Side-chain substitutions in a minibinder against a GIY-YIG domain-containing protein

The binder covers a surface of a GIY-YIG domain-containing protein made up of a strand, the loop leading into it and nearby helices bearing aromatic and basic side chains. It is a 94-residue minibinder and meets this surface with helices 1 and 3. All structures and binding effects described here come from computation, not from experiment.

Target sequence: MKPGFIYIVTNKNNTALYIGVTSKLPTRILEHKKKKFKNSFTAKYNLDKLVYWESIQDIGDAIGREKQLKGGSRQKKLDLINSINPDWNDLYESILSVMDL

Starting binder sequence: SREEIEEMFEFFDQLAKSLIGAAKEIIEKLEEAGVSDEDAERYKKLKKYRKKLIKLHKKLLKFIKTGDYDDEEAMKLIKKIDKTVMKLEGALDQ

Here is the predicted structure of the unmutated complex.
């Protein structure tokens, strides 16, 4: 059983929300920040600020969770973010200290 | 490839939903406060491009649900959405 993470990244102004899933959260967020795929739309829209994440025991369940959140309203995503990150801080540095790569 | 187009569709579905919602919030705040002369151009742009993005998003959702498109149709839609999103984001950033 392999763990998975769902996460939300946003732009500087907190207007665009993008939900992703990954097995390696710090690596994936660094890819967003480094704009590894320069021609990607996430790079074009500067979606590199980590504002929410959750760990899920099985990556298959994480994919299901991701689809559920993608299908939900903007307000639902705002409620999740505000429940753990009301100041909308970039959580990247905090996950580096908790998740040893 | 078809897989690459489906990834683009998923990205723009999320982005469109997010910006349509964000624009609605600002439009409602401006309407509640009374749209000032200073905000009139921003308000017009927000309403115009949100309305356009809603229409394009409905077409995107239909493509996602049915799979009934070719590469040219898909890329044409993506280009229109990308352009509209850029304009809406610019108005939101003011």
């Amino acid at each position: 059983m392999k763990p998975g993470f769902i996460y939300i990244v946003t732009n500087k102004n907190n207007t665009a929300l993008y939900i992703g899933v990954t097995s390696k959260l710090p690596t994936r967020i660094l890819e967003h920040k480094k704009k590894k795929f320069k021609n990607s739309f996430t790079a074009k829209y500067n979606l590199d600020k980590l504002v929410y994440w959750e760990s899920i025991q099985d990556i298959g369940d994480a994919i299901g969770r991701e689809k559920q959140l993608k299908g939900g309203s903007r307000q639902k995503k705002l409620d999740l973010i505000n429940s753990i990150n009301p100041d909308w801080n970039d959580l990247y540095e905090s996950i580096l200290s908790v998740m040893d790569l | 490839s078809r897989e690459e187009i489906e990834e683009m569709f998923e990205f723009f579905d999320q982005l469109a939903k997010s910006l349509i919602g964000a624009a609605k919030e600002i439009i409602e705040k401006l309407e509640e406060a009374g749209v000032s002369d200073e905000d009139a151009e921003r308000y017009k742009k927000l309403k115009k491009y949100r309305k356009k993005l809603i229409k394009l998003h409905k077409k995107l959702l239909k493509f996602i649900k049915t799979g009934d498109y070719d590469d040219e149709e898909a890329m044409k839609l993506i280009k229109k959405i990308d352009k509209t999103v850029m304009k809406l984001e610019g108005a939101l950033d003011q």

Each mutant is made from, and compared with, the working design, meaning the best binder up to that point. Substitutions always refer to the binder.

1. E25D shortens a helix 1 glutamate that forms a salt bridge with target Arg74. Predicted binding after E25D is essentially unchanged, and the working design keeps Glu25. The aspartate makes no lasting contact, which suggests that this bridge contributes little.

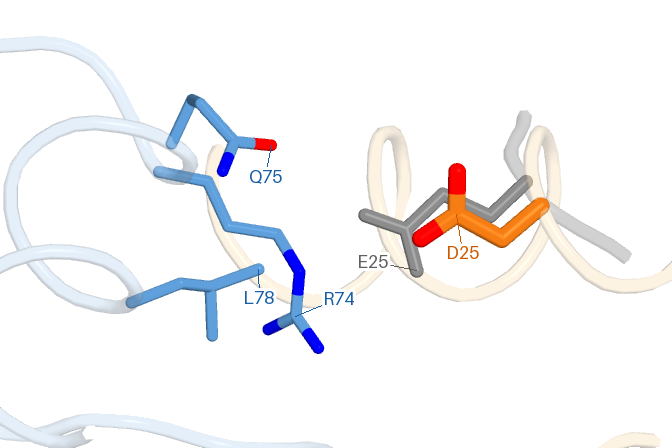
E25D is shown with target Arg74, Gln75 and Leu78, the old side chain in gray, the new one in orange and target residues in blue. Here and below, any dashes link polar atoms that lie close in one sampled model; the discussion ignores those that don't recur across predictions.

2. A22I enlarges a helix 1 alanine that rests against target Thr15. The computed outcome is a large loss of engagement, and Ala22 stays. The mutant cannot be placed reliably on the target, possibly because a branched side chain does not fit so close to the loop.

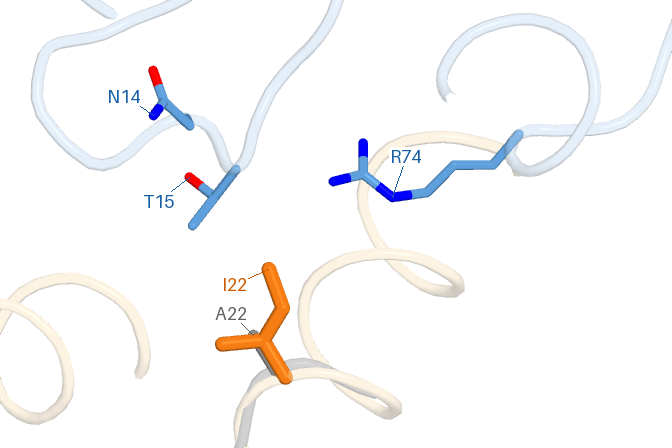
A22I is shown with target Asn14, Thr15 and Arg74, the old binder superimposed on the new pose.

3. F11L, Q14M, S18I and V85L are made together. Binder Phe11 sits among target Tyr18, Phe41, Thr42, Tyr45 and Leu47, binder Gln14 and Ser18 hydrogen-bond to the target strand's backbone, and binder Val85 touches target Tyr45. Given these substitutions, the binder is expected to bind far worse, and none is kept. No dependable pose emerges. Losing both an aromatic ring and hydrogen-bonding groups is a plausible cause.

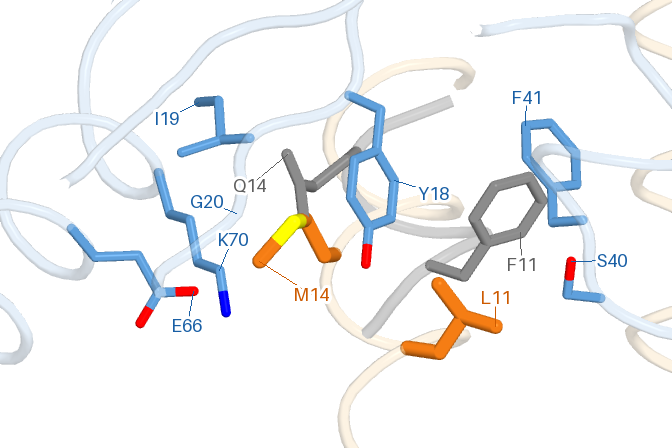
F11L and Q14M are shown with target Tyr18, Ile19, Gly20, Ser40, Phe41, Glu66 and Lys70.

4. L19Y, A22E, I78Y and L92N replace three residues that meet target Thr15 and one, binder Ile78, with no stable target contact. With these in place, the binder is predicted to fall far short of the working design, and is set aside. Its placement is uncertain, but larger or more polar groups may spoil the nonpolar packing around the threonine.

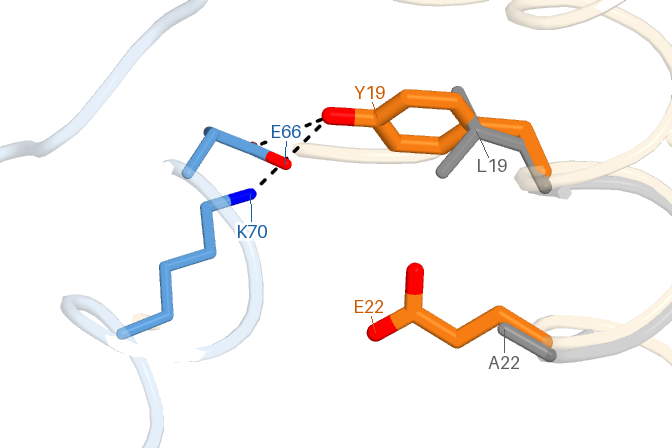
L19Y and A22E are shown with target Glu66 and Lys70, the old binder superimposed on the new pose.

5. E10G removes a helix 1 side chain that lies against target Lys70 and pairs with its charge. Carrying E10G, the binder forms a weaker modelled interaction, so the substitution is dropped. Glycine makes no steady contact, and the cost probably reflects the missing salt bridge, perhaps along with a less stable helix.

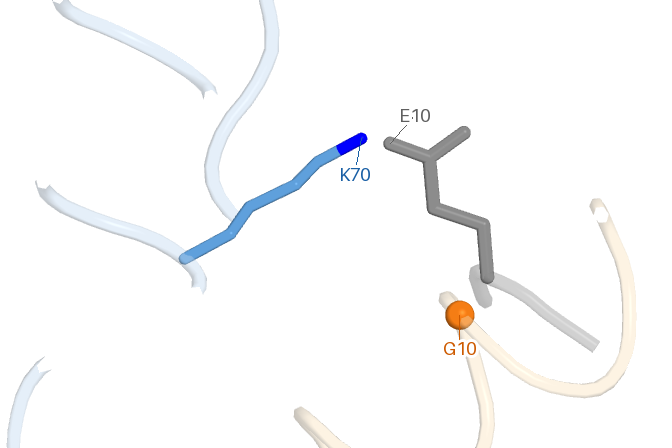
E10G is shown with target Lys70.

6. F12Y, Q14F, D82I and E89L span both contact helices. Binder Phe12 touches target Phe41, while binder Gln14, Asp82 and Glu89 make polar contacts with the target's Ile19 backbone, Lys44/Tyr45 and Asn11/Thr15, respectively. Predicted affinity decreases sharply, and the set is discarded. No binding mode is well defined, so the loss of three polar side chains is only a candidate explanation.

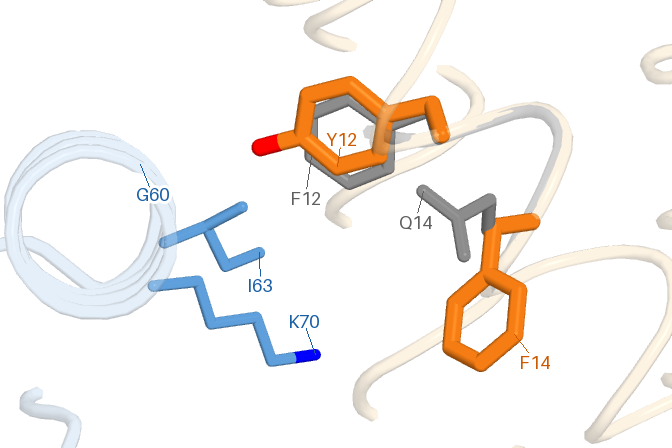
Q14F and F12Y are shown with target Gly60, Ile63 and Lys70, the old binder superimposed on the new pose.

7. F11I, Q14F, G21W and D82Y alter the binder's Phe11 ring, its hydrogen-bonding Gln14 and Asp82, and its Gly21, which grazes target Arg74. Computed binding after these changes is greatly reduced, and the working design stands. The pose is unresolved. Three new aromatic groups may crowd the interface while isoleucine underfills the phenylalanine's site.

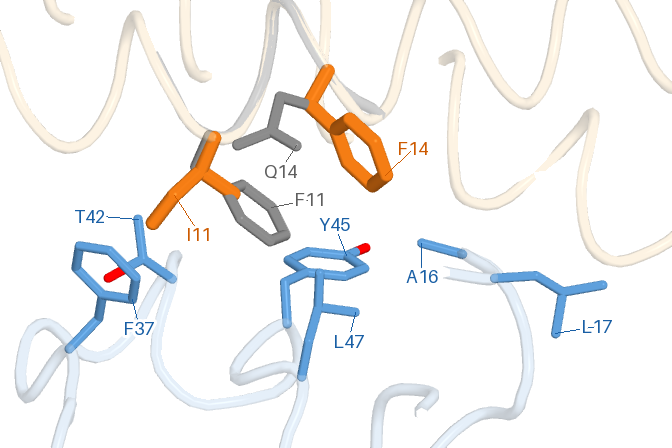
F11I and Q14F are shown with target Ala16, Leu17, Phe37, Thr42, Tyr45 and Leu47, the old binder superimposed on the new pose.

8. E10D shortens the glutamate paired with target Lys70 by one methylene. The predicted outcome is an improvement, and this mutant becomes the working design. Binder Asp10 keeps the salt bridge, and binder Phe12 gains contact with target Tyr45. Together with E10G, this suggests that the charge is useful and that a shorter, less flexible acid presents it better.

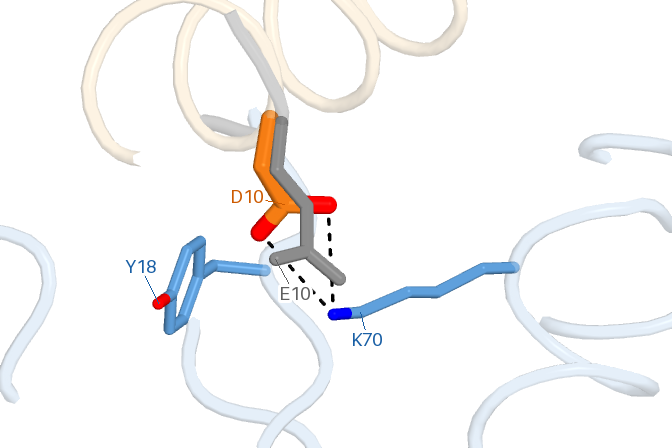
E10D is shown with target Tyr18 and Lys70.

9. E89M replaces the helix 3 glutamate that hydrogen-bonds to target Asn11 and Thr15. Given E89M, the binder is expected to bind about as well as before, and the change is not adopted. Methionine lies against target Tyr45 and binder Asp93 gains packing with target Asn13, but binder Ala22 and Leu92 lose theirs with target Thr15. Gains and losses appear to cancel.

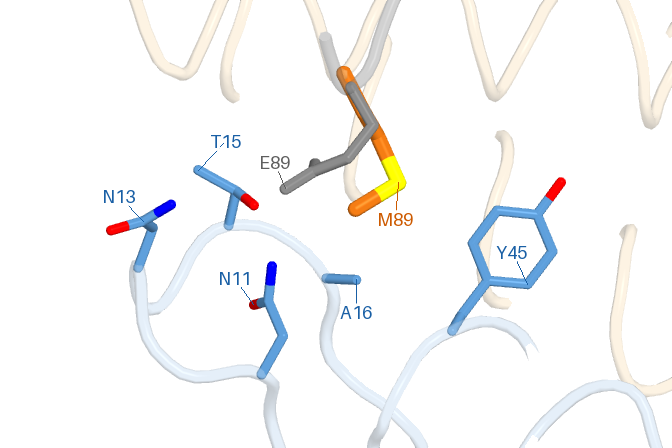
E89M is shown with target Asn11, Asn13, Thr15, Ala16 and Tyr45.

10. L15I and K17R change a helix 1 leucine touching target Ala16 and Tyr45 and a lysine hydrogen-bonded to the backbone of target Lys70. With both in place, the binder is predicted to outperform the working design, and both are carried forward. The arginine meets target Gly71 and hydrogen-bonds to its backbone, whereas the isoleucine only brushes target Ala16, Leu17 and Leu47. Arginine's broad, donor-rich tip may suit exposed backbone, although neither substitution is tested alone.

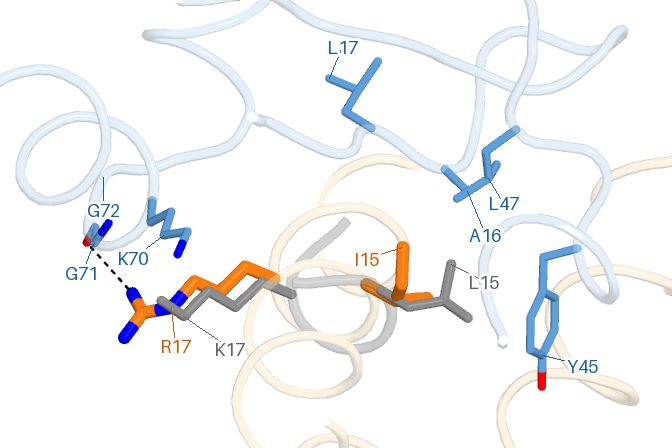
K17R and L15I are shown with target Ala16, Leu17, Tyr45, Leu47, Lys70, Gly71 and Gly72.

11. F12N and E89V remove a ring lying against target Phe41 and Tyr45 and an acid bonded to target Asn11 and Thr15. Carrying both, the binder forms a much weaker modelled interaction, and neither is retained. Asparagine scarcely reaches target Phe41, valine has no stable partner, and binder Arg17 and Asp82 each lose a hydrogen bond. Since E89M is tolerated, the missing ring is the likelier cause, though methionine offers packing that valine does not.

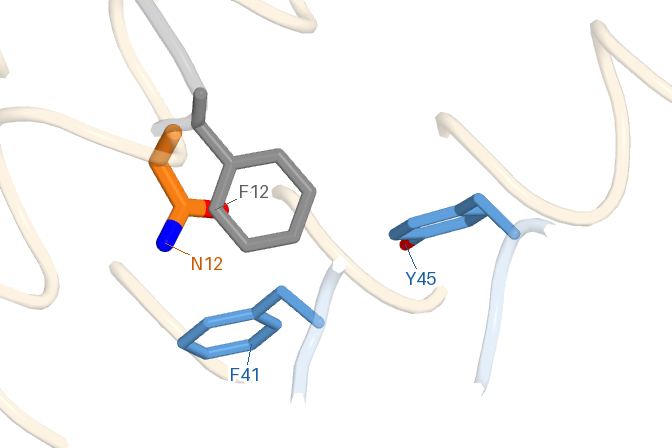
F12N is shown with target Phe41 and Tyr45.

12. S18Y and G21W enlarge two helix 1 residues. The serine hydrogen-bonds to target Arg74 and the backbone of target Thr15 and Leu17, and the glycine lightly touches the same arginine. Predicted affinity drops steeply, and the pair is rejected. Both rings contact target Arg74, and the tyrosine also meets target Thr15 and Ala16, but the pose shifts and the hydrogen bonds from binder positions 17 and 18 disappear. The added bulk seems to displace the helix.

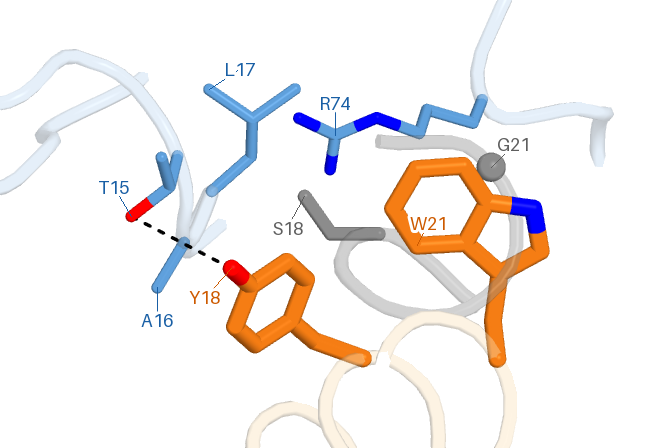
S18Y and G21W are shown with target Thr15, Ala16, Leu17 and Arg74.

13. M8I, V85A, E89M and D93S replace residues that contact, respectively, target Phe41, Tyr45, Asn11/Thr15 and Asn13. Predicted binding after these substitutions is improved, and all four enter the working design. Binder Ile8 and Ala85 keep their partners, Met89 meets target Tyr45, and binder Ser93 only skims target Asn13. Binder Ile15 and Met86 also gain contacts with target Tyr45 and Lys44, respectively. E89M alone is neutral in mutant 9, so the benefit probably involves other changes, perhaps a smaller residue 85 letting its neighbors settle around the tyrosine.

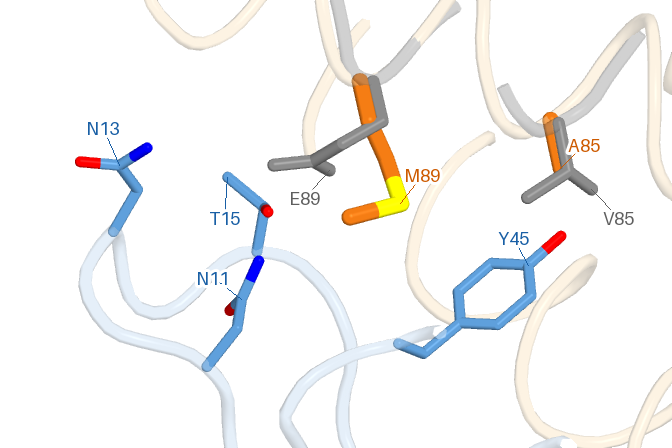
E89M and V85A are shown with target Asn11, Asn13, Thr15 and Tyr45.

14. S18I and L92A replace the serine bonded to the target's backbone and Arg74, and a helix 3 leucine touching target Thr15. The computed outcome is a loss, and both are dropped. Isoleucine contacts target Ala16, Leu17, Arg74 and Lys77 without hydrogen bonds, and alanine hardly reaches the threonine. Target Phe41 gains binder Met75 and Ile78 as partners but loses binder Phe11. As with S18Y, nonpolar contact may be a poor exchange for the serine's bonds, though L92A could share the cost.

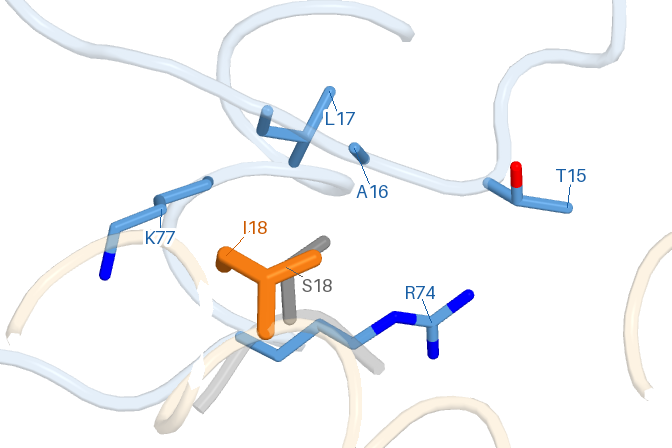
S18I is shown with target Thr15, Ala16, Leu17, Arg74 and Lys77.

15. I15A, R17L, G21I and M86H alter residues touching, respectively, target Tyr45, Gly71, Arg74 (lightly) and Lys44/Tyr45. Given this set, the binder is expected to bind far worse, and the working design is unchanged. Without a trustworthy pose the cause is unclear, but lost packing, a lost hydrogen bond and crowding at binder position 21 are all possible.

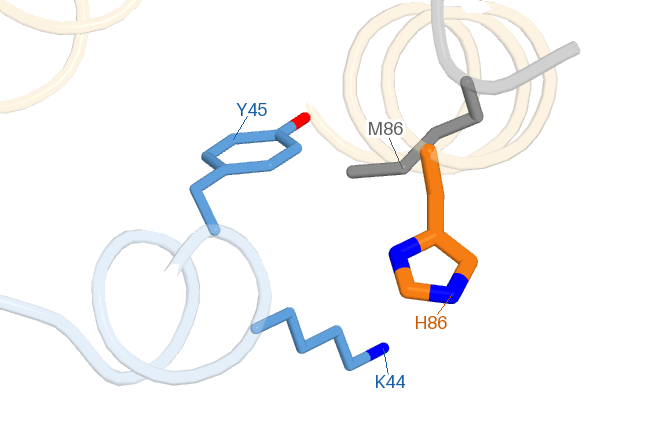
M86H is shown with target Lys44 and Tyr45.

16. F11Q puts an amide in place of the ring surrounded by target Tyr18, Phe41, Thr42, Tyr45 and Leu47. With F11Q, the binder is predicted to underperform the working design by a wide margin, and Phe11 stays. Glutamine reaches only target Tyr18 and Phe41, while binder Ile8 and Arg17 lose hold of target Phe41 and Gly71, respectively. This largely nonpolar pocket appears to need a large ring, consistent with the mutants containing F11L and F11I.

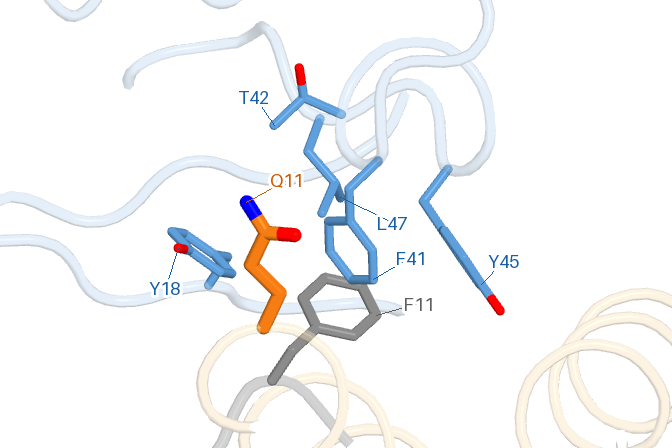
F11Q is shown with target Tyr18, Phe41, Thr42, Tyr45 and Leu47.

The best design overall is mutant 13, which carries M8I, E10D, L15I, K17R, V85A, E89M and D93S. Its interface is modelled with confidence, and it is predicted to bind far better than the starting binder.

Final binder sequence: SREEIEEIFDFFDQIARSLIGAAKEIIEKLEEAGVSDEDAERYKKLKKYRKKLIKLHKKLLKFIKTGDYDDEEAMKLIKKIDKTAMKLMGALSQ

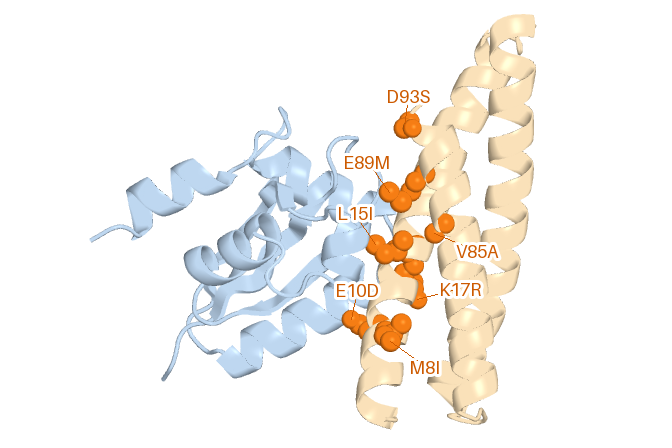
The final complex is shown with the target in pale blue, the binder in pale orange and side chains that differ from the start as orange spheres.

The predictions favor a binder that fills the pocket between target Tyr18, Phe41 and Tyr45 with its Phe11 and adds nonpolar packing nearby through its Ile8, Phe12, Ile15, Ala85, Met86 and Met89. Around this core, they favor a short acid at binder position 10 for target Lys70. The preferred designs also hydrogen-bond to the target backbone through binder Gln14, Arg17 and Ser18 and pair binder Asp82 with target Lys44, although these positions are varied only in combination. The salt bridge from binder position 25 and the hydrogen bonds from positions 89 and 93 appear dispensable. The predictions disfavor removing the rings at binder positions 11 and 12, trading backbone hydrogen bonds for hydrophobic contact, and adding bulk at positions 18, 21 and 22, where helix 1 passes target Thr15 and Arg74.